The target was a bacterial VapC family toxin from a type II toxin-antitoxin system.

Target sequence: MKEYLLDTHTFLWSVSEPSKLSEKASEIIRDVSNVLYLSSASVWEIVIKHSLNRLEKTRHIEDIREFINDCIVQLQVTPLAITVADVLELSKLPYIHKDPFDRILVAQARVHDLTIITKDSSISRYKVRMVW

Starting minibinder: SKEEKEEKELLERLSRLAKEIEKLRKEIEKVKDKKKRRKLLDKLYEVIFKYIITKQRLIGVRKIIEEEKEKEKQ

Modelled complex:
Amino acid sequence: MKEYLLDTHTFLWSVSEPSKLSEKASEIIRDVSNVLYLSSASVWEIVIKHSLNRLEKTRHIEDIREFINDCIVQLQVTPLAITVADVLELSKLPYIHKDPFDRILVAQARVHDLTIITKDSSISRYKVRMVW
Amino acid sequence: SKEEKEEKELLERLSRLAKEIEKLRKEIEKVKDKKKRRKLLDKLYEVIFKYIITKQRLIGVRKIIEEEKEKEKQ
């Protein structure tokens, strides 16, 4: 059993466009022995961008709450709440880039000893495990 | 109405997709061959996506039906 943290795009691709996943990411996500976490930060990012009509992947979604709940249940992902300890870990991160959602994912991965499944090369600049 | 007919068709499709998901999950539990299990998992996720999108269409159709009923009360 290994534990992984999905980044926001990886989560959305696993649902709607699995062909955009690497073969390695796809193997990890589909292996039922692995634990897949979805951060509240990713849900927050999706909800905000969907409300602003800035997320192409969800523009056809009528009820974003039902969509996210269905994805969580059907893909058997484990929601990961953001704690004060998670947020305080941000103080240890260098200011490499500005995306606050990515930064909190890195922080949570460090606090919870998780490997992030992500294509985003900017995350590799942090001291965190990642896979793609 | 046209929307009420579409609602019934979507509900029937959701029922069929839910049964297919359940069947695939049970079949995946029994298969030990890695290649066969991978193919079943690929199919399972395809059916899951169809289920989720079909449910979203049902939500949309039901909103239209509810809006029409509210207009009739006015």

All structures and outcomes here were computed, and none was measured in an experiment.

The first candidate, K55R+Q56V+G60D, was modelled as weakening the interface greatly, and had no reliable bound position. In the starting binder's second helix, K55 formed salt bridges with target E66 and D70, while Q56 rested against target I61 and hydrogen-bonded to the backbone of E62 and D63. Valine cannot make those side-chain bonds, and G60D put an acid near target E62. Either could have hurt, and the starting design remained the running best.

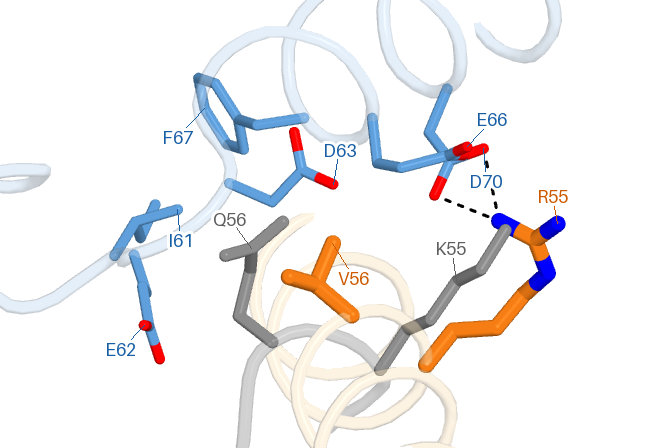
Q56V and K55R near target I61, E62, D63, E66 and D70, with old side chains gray, new ones orange and target residues blue. Here and below, any dashes link polar atoms that lie close in one sampled model; the text goes by what most predictions agree on, which may be fewer bonds.

Y51K+K55L left a much weaker predicted binder, again without a dependable placement. Binder Y51 had only grazed target Q74, whereas K55 had paired with two target acids. Leucine offers no charge to E66 and D70, which made it the likelier culprit, though the swaps were not tested apart.

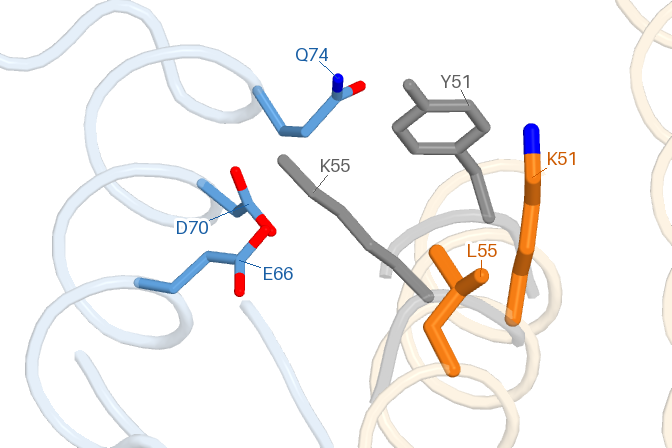
K55L and Y51K with target E66, D70 and Q74.

R25S+K55N was expected to weaken the complex severely, and its geometry was uncertain. From the binder's first helix, R25 had hydrogen-bonded to both the side chain and the backbone of target Q74. Serine probably lacked the reach to do so, and neutral asparagine could not replace the salt bridges of K55.

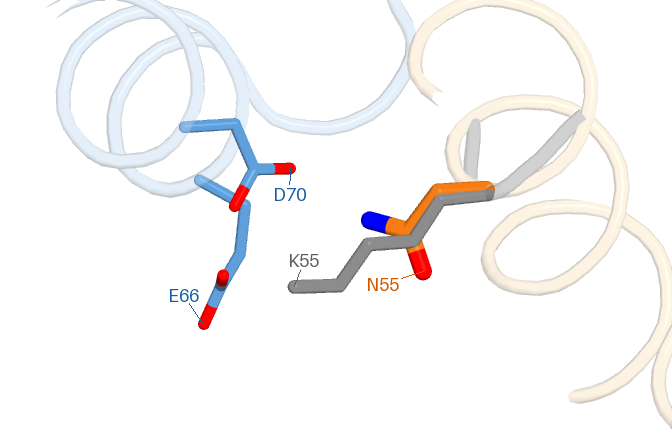
K55N laid onto the earlier design's pose, beside target E66 and D70.

Following L41D+D42W, the modelled complex was less stable. Binder L41 had leaned on target R30, and D42 had formed a salt bridge with it. Both replacements still touched R30, and W42 also reached target P18 and S19, but the salt bridge was gone. The wider contact apparently did not repay what the two swaps had cost.

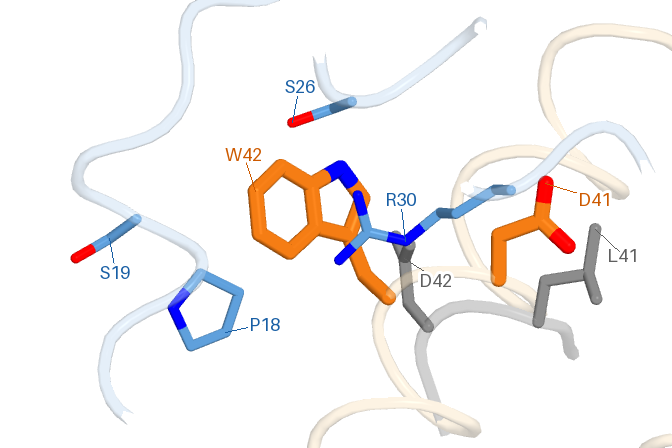
D42W and L41D with target P18, S19, S26 and R30.

The prediction for R38N+Q56H was a weaker interface. Binder position 38 made no lasting contact either way. H56 lay against target I61, E66 and F67 and hydrogen-bonded to D70, but gave up glutamine's backbone bonds. The binder shifted, gaining contacts with target P18 and K57 while its R25 let go of target Q74 and its Y45 left target R30. New local contacts can thus come with losses far along an interface.

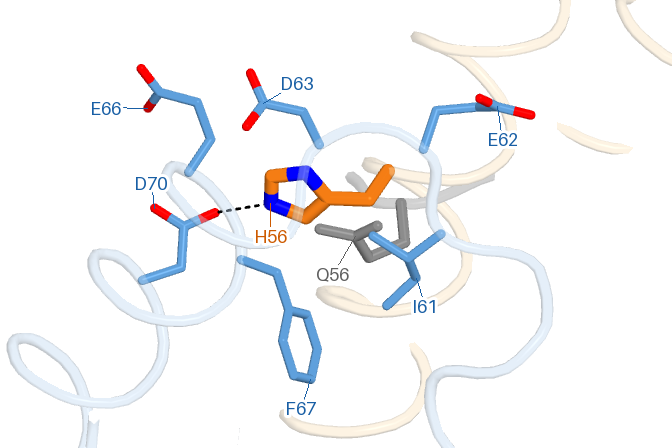
Q56H among target I61, E62, D63, E66, F67 and D70.

E29A+K55R produced a stronger predicted binder and became the running best. Binder position 29 had no stable contact before or after, and R55 made the same salt bridges to target E66 and D70 as lysine had. Arginine's broad charged group may span two acids better, and alanine favors helices, but the contacts alone did not explain the gain. The result also suggested that K55R had not been the first candidate's problem.

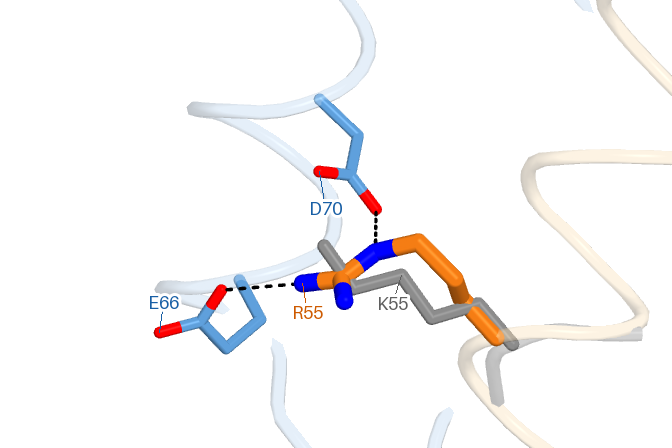
K55R beside target E66 and D70.

I53F+Q56N was expected to weaken the complex relative to the new running best. Binder F53 reached target V15, I61 and F67, where isoleucine had made no steady contact. N56 kept the backbone bonds to target E62 and D63 but lost its contact with I61, and binder L41 came away from target R30. The shorter amide may have fitted less well, or the new ring may have crowded its surroundings.

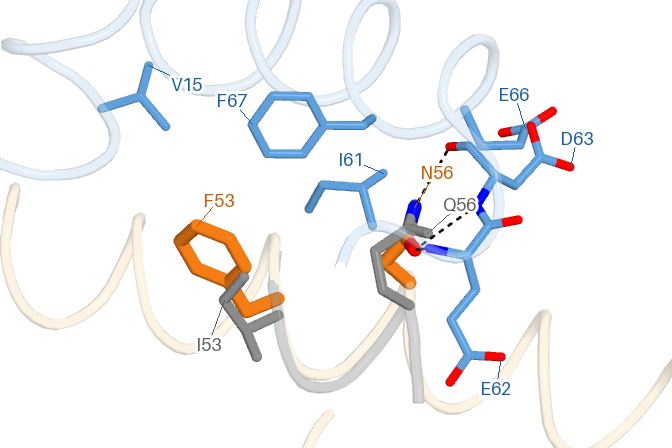
Q56N and I53F with target V15, I61, E62, D63 and F67.

After R25A+F49Y, the computed complex was far less stable. Binder Y49 retained phenylalanine's contacts with target V15 and S16 and added F67, but A25 lost both hydrogen bonds to target Q74. Binder I52, R55 and I59 also lost some packing. Removing the arginine anchor seemed the likelier cause, although the tyrosine could not be cleared.

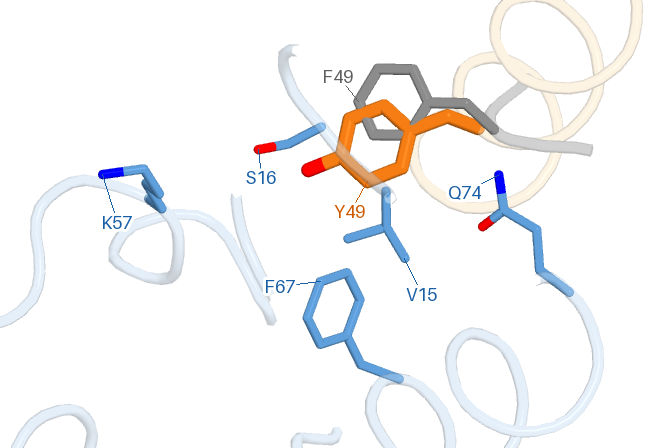
F49Y with target V15, S16, K57, F67 and Q74.

L41E+Y45L+F49H was modelled as leaving the interface about as good as before, and was not carried forward. Binder E41 and L45 still lay against target R30, though position 45 lost target L75. H49 touched target S16 and replaced packing against V15 with a hydrogen bond to its backbone. This end of the interface seemed fairly tolerant, unless gains and losses had cancelled.

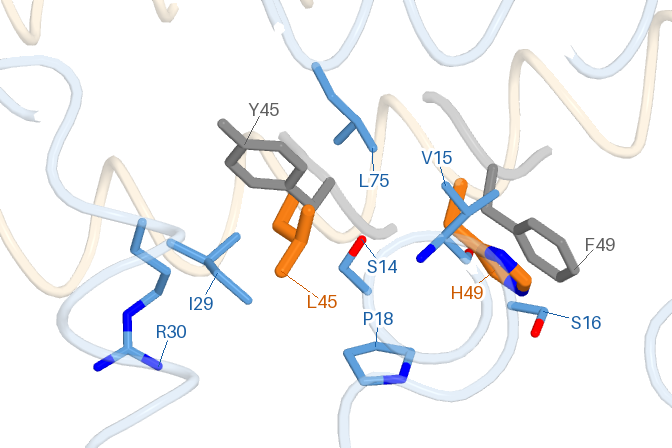
Y45L and F49H with target V15, S16, R30 and L75.

I21L+F49W+K63R made the design a stronger binder in the prediction, and all three swaps joined the running best. Binder L21 only brushed target Q74, as isoleucine had. The larger ring of W49 kept target V15 and S16 and extended to F67. R63 formed a salt bridge with target E62, where lysine had bonded to the backbone. Both the added nonpolar contact and the charge pair were plausible contributors.

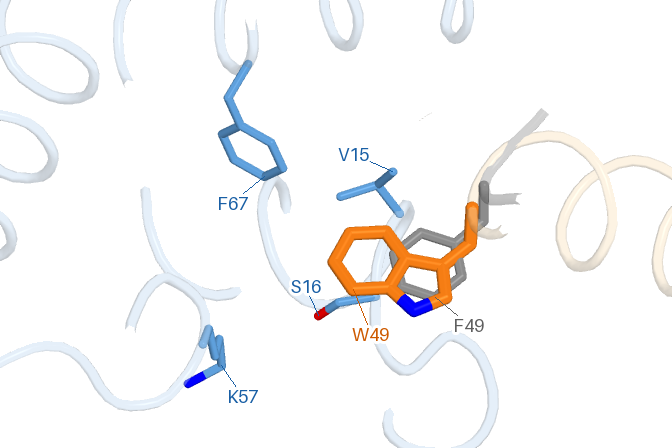
F49W with target V15, S16, K57 and F67.

I48V+I52N was expected to weaken the complex sharply, and no trustworthy arrangement emerged. Binder I48 had rested on target Q74, and I52 on target F67, D70 and C71. Valine trimmed one side chain, while asparagine put a polar amide at a largely nonpolar contact. Burying an amide without hydrogen-bond partners is costly, which may explain much of the loss.

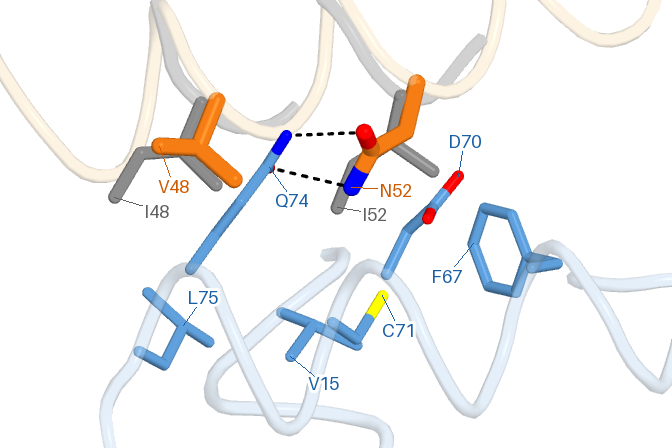
I52N and I48V with target F67, D70, C71, Q74 and L75.

With L41M+I48Q+I59Y, the predicted complex became much less stable. Binder M41 still touched target R30, and Q48 added a hydrogen bond to its contact with target Q74. Y59 stayed against target D63 and E66 and bonded to E66, but no longer touched E62. These contacts did not account for so large a drop, a reminder that extra hydrogen bonds need not improve a design.

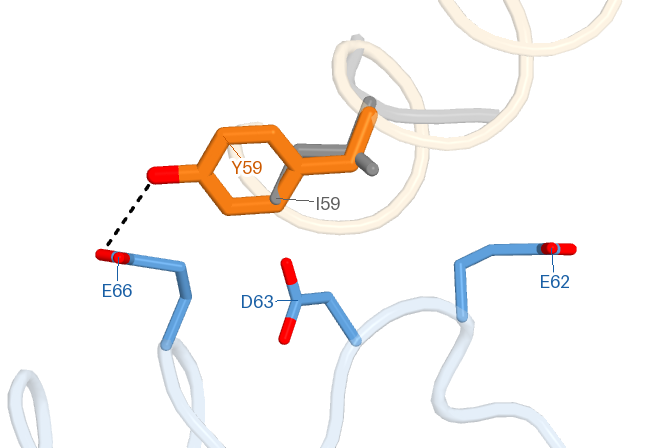
I59Y beside target E62, D63 and E66.

According to the prediction, W49D+R55F weakened the interface drastically, leaving the binder's position unresolved. Aspartate replaced the ring that had covered target V15, S16 and F67, and phenylalanine removed the charge paired with target E66 and D70. Each swap appeared mismatched, offering an acid to a mostly nonpolar patch or a hydrophobic ring to an acidic one.

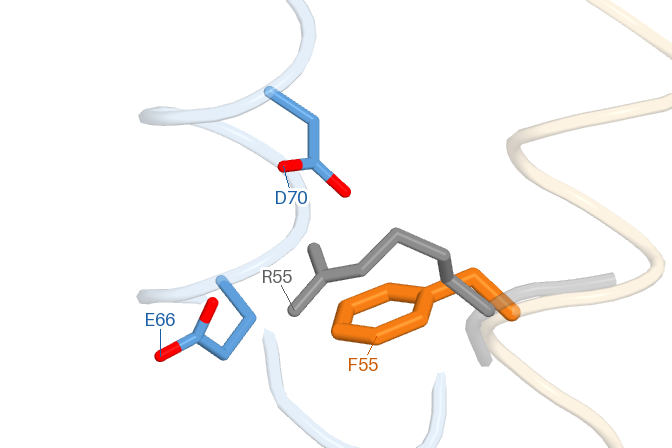
R55F laid onto the earlier design's pose, beside target E66 and D70.

R25Y+L41M+Q56Y left a far weaker predicted binder that could not be placed with confidence. It removed the binder's hydrogen-bonding arginine from target Q74 and its glutamine from the backbone of target E62 and D63. Rigid tyrosines probably could not reproduce those bonds. L41M was the milder change, having earlier preserved contact with target R30.

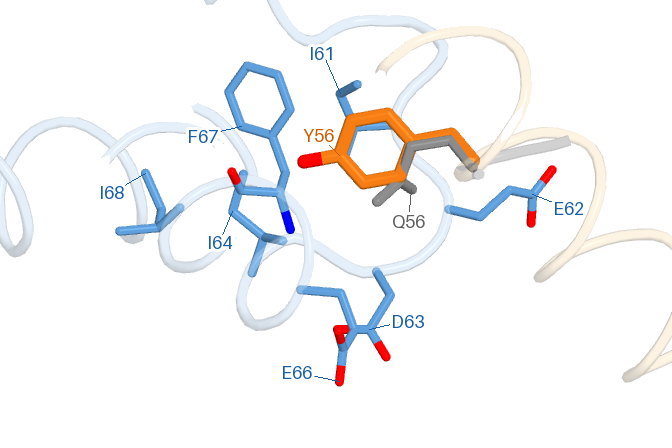
Q56Y laid onto the earlier design's pose, among target I61, E62, D63, I64, E66, F67 and I68.

E22A+I53M was expected to strengthen the complex, and this candidate became the running best. Binder position 22 had no lasting contact in either form. M53 settled against target I61, which isoleucine had only skimmed. Methionine's longer, flexible chain may have filled a gap more gently than the phenylalanine tried earlier, though alanine could also have helped by steadying the first helix.

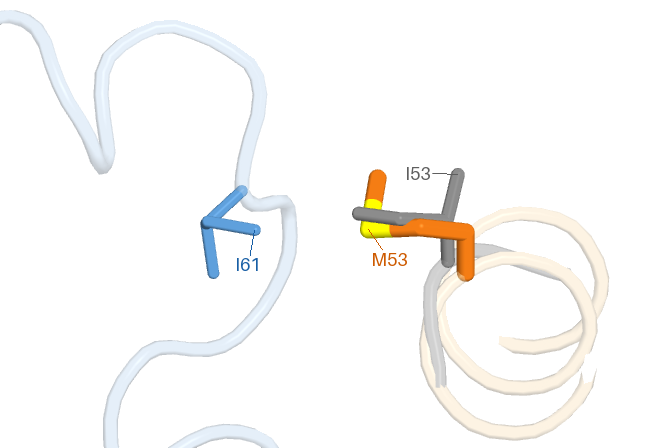
I53M beside target I61.

Following R25M+I48F+R63M, the modelled complex was far less stable and had no well-defined geometry. Binder R25 and I48 had both held target Q74, while R63 by then formed salt bridges with target E62 and D63 and bonded to the E62 backbone. Methionines could not supply the arginines' polar interactions, and phenylalanine may have been too bulky at position 48.

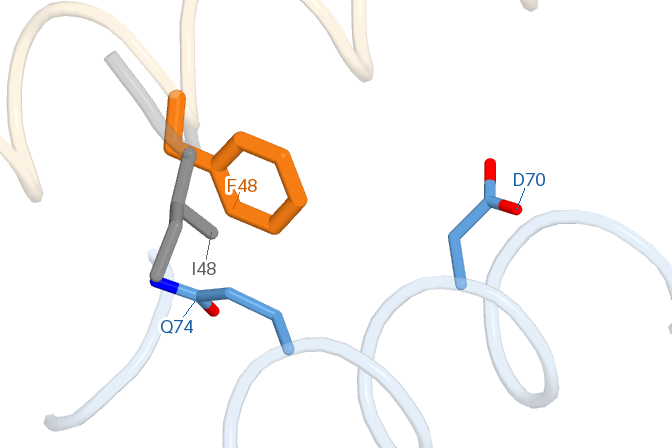
I48F with target D70 and Q74.

L41I+Q56M+R63K was computed to weaken the interface greatly. Binder I41 kept target R30. M56 lay against target I61, E66 and F67 without the backbone bonds, and K63 retained only the salt bridge to target E62. Binder I59 also lost target D63. The likely cost was a loosened hold on the target loop containing E62 and D63.

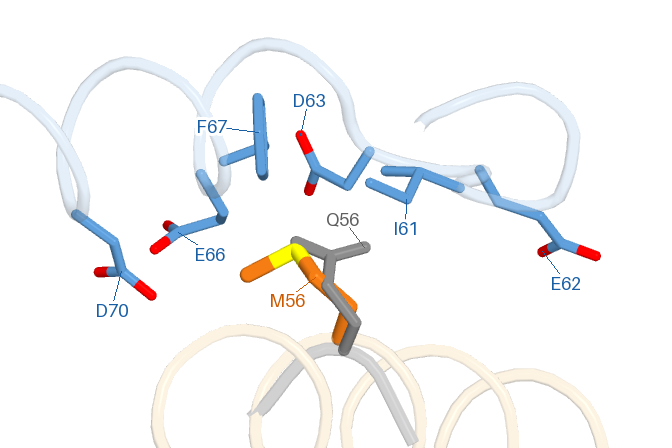
Q56M among target I61, E62, D63, E66 and F67.

W49R+R63Y gave a weaker predicted binder. Its R49 touched target V15 and P18 and bonded to the V15 backbone, but gave up S16 and F67. Y63 kept none of arginine's interactions with the acidic loop. Elsewhere, the binder gained packing with target I29, L75 and Q74, while its L41 lost target R30 and its M53 lost target I61. The gains apparently fell short of the losses.

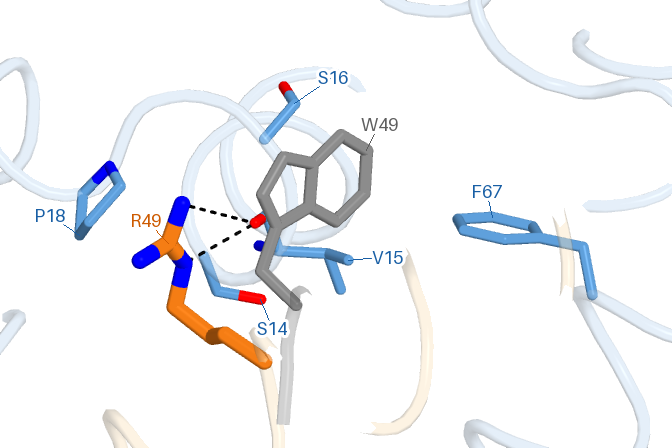
W49R with target S14, V15, S16, P18 and F67.

The best design overall carried I21L+E22A+E29A+F49W+I53M+K55R+K63R. It was predicted to bind far better than the start, with a confidently modelled interface.

Final sequence: SKEEKEEKELLERLSRLAKELAKLRKEIAKVKDKKKRRKLLDKLYEVIWKYIMTRQRLIGVRRIIEEEKEKEKQ

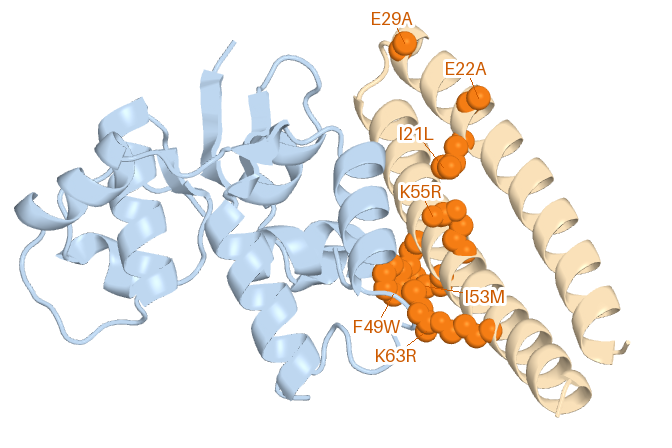
The final complex, with the target pale blue, the binder pale orange and side chains that differ from the start as orange spheres.

The predictions favored a binder that met the target's acids with positive charge: arginine at binder position 55 for target E66 and D70, and at 63 for target E62 and D63. They also favored two hydrogen-bonding anchors, binder R25 on target Q74 and binder Q56 on the backbone of target E62 and D63. Every candidate that replaced either anchor or removed the charge at 55 or 63 fared worse, although each carried other swaps too.

Between these polar sites, the predictions favored well-fitted nonpolar side chains on the binder: isoleucine at 48 against target Q74, tryptophan at 49 over target V15, S16 and F67, isoleucine at 52 against target F67 and C71, methionine at 53 against target I61, and isoleucine at 59 beside target D63 and E66. Around target R30, binder positions 41 and 45 seemed more forgiving, while the salt bridge from D42 appeared worth keeping. The changes to avoid, by these predictions, were neutralizing the arginines, altering Q56, putting a charge at 49 or a polar amide at 48 or 52, and trading an established hydrogen bond or salt bridge for mere bulk.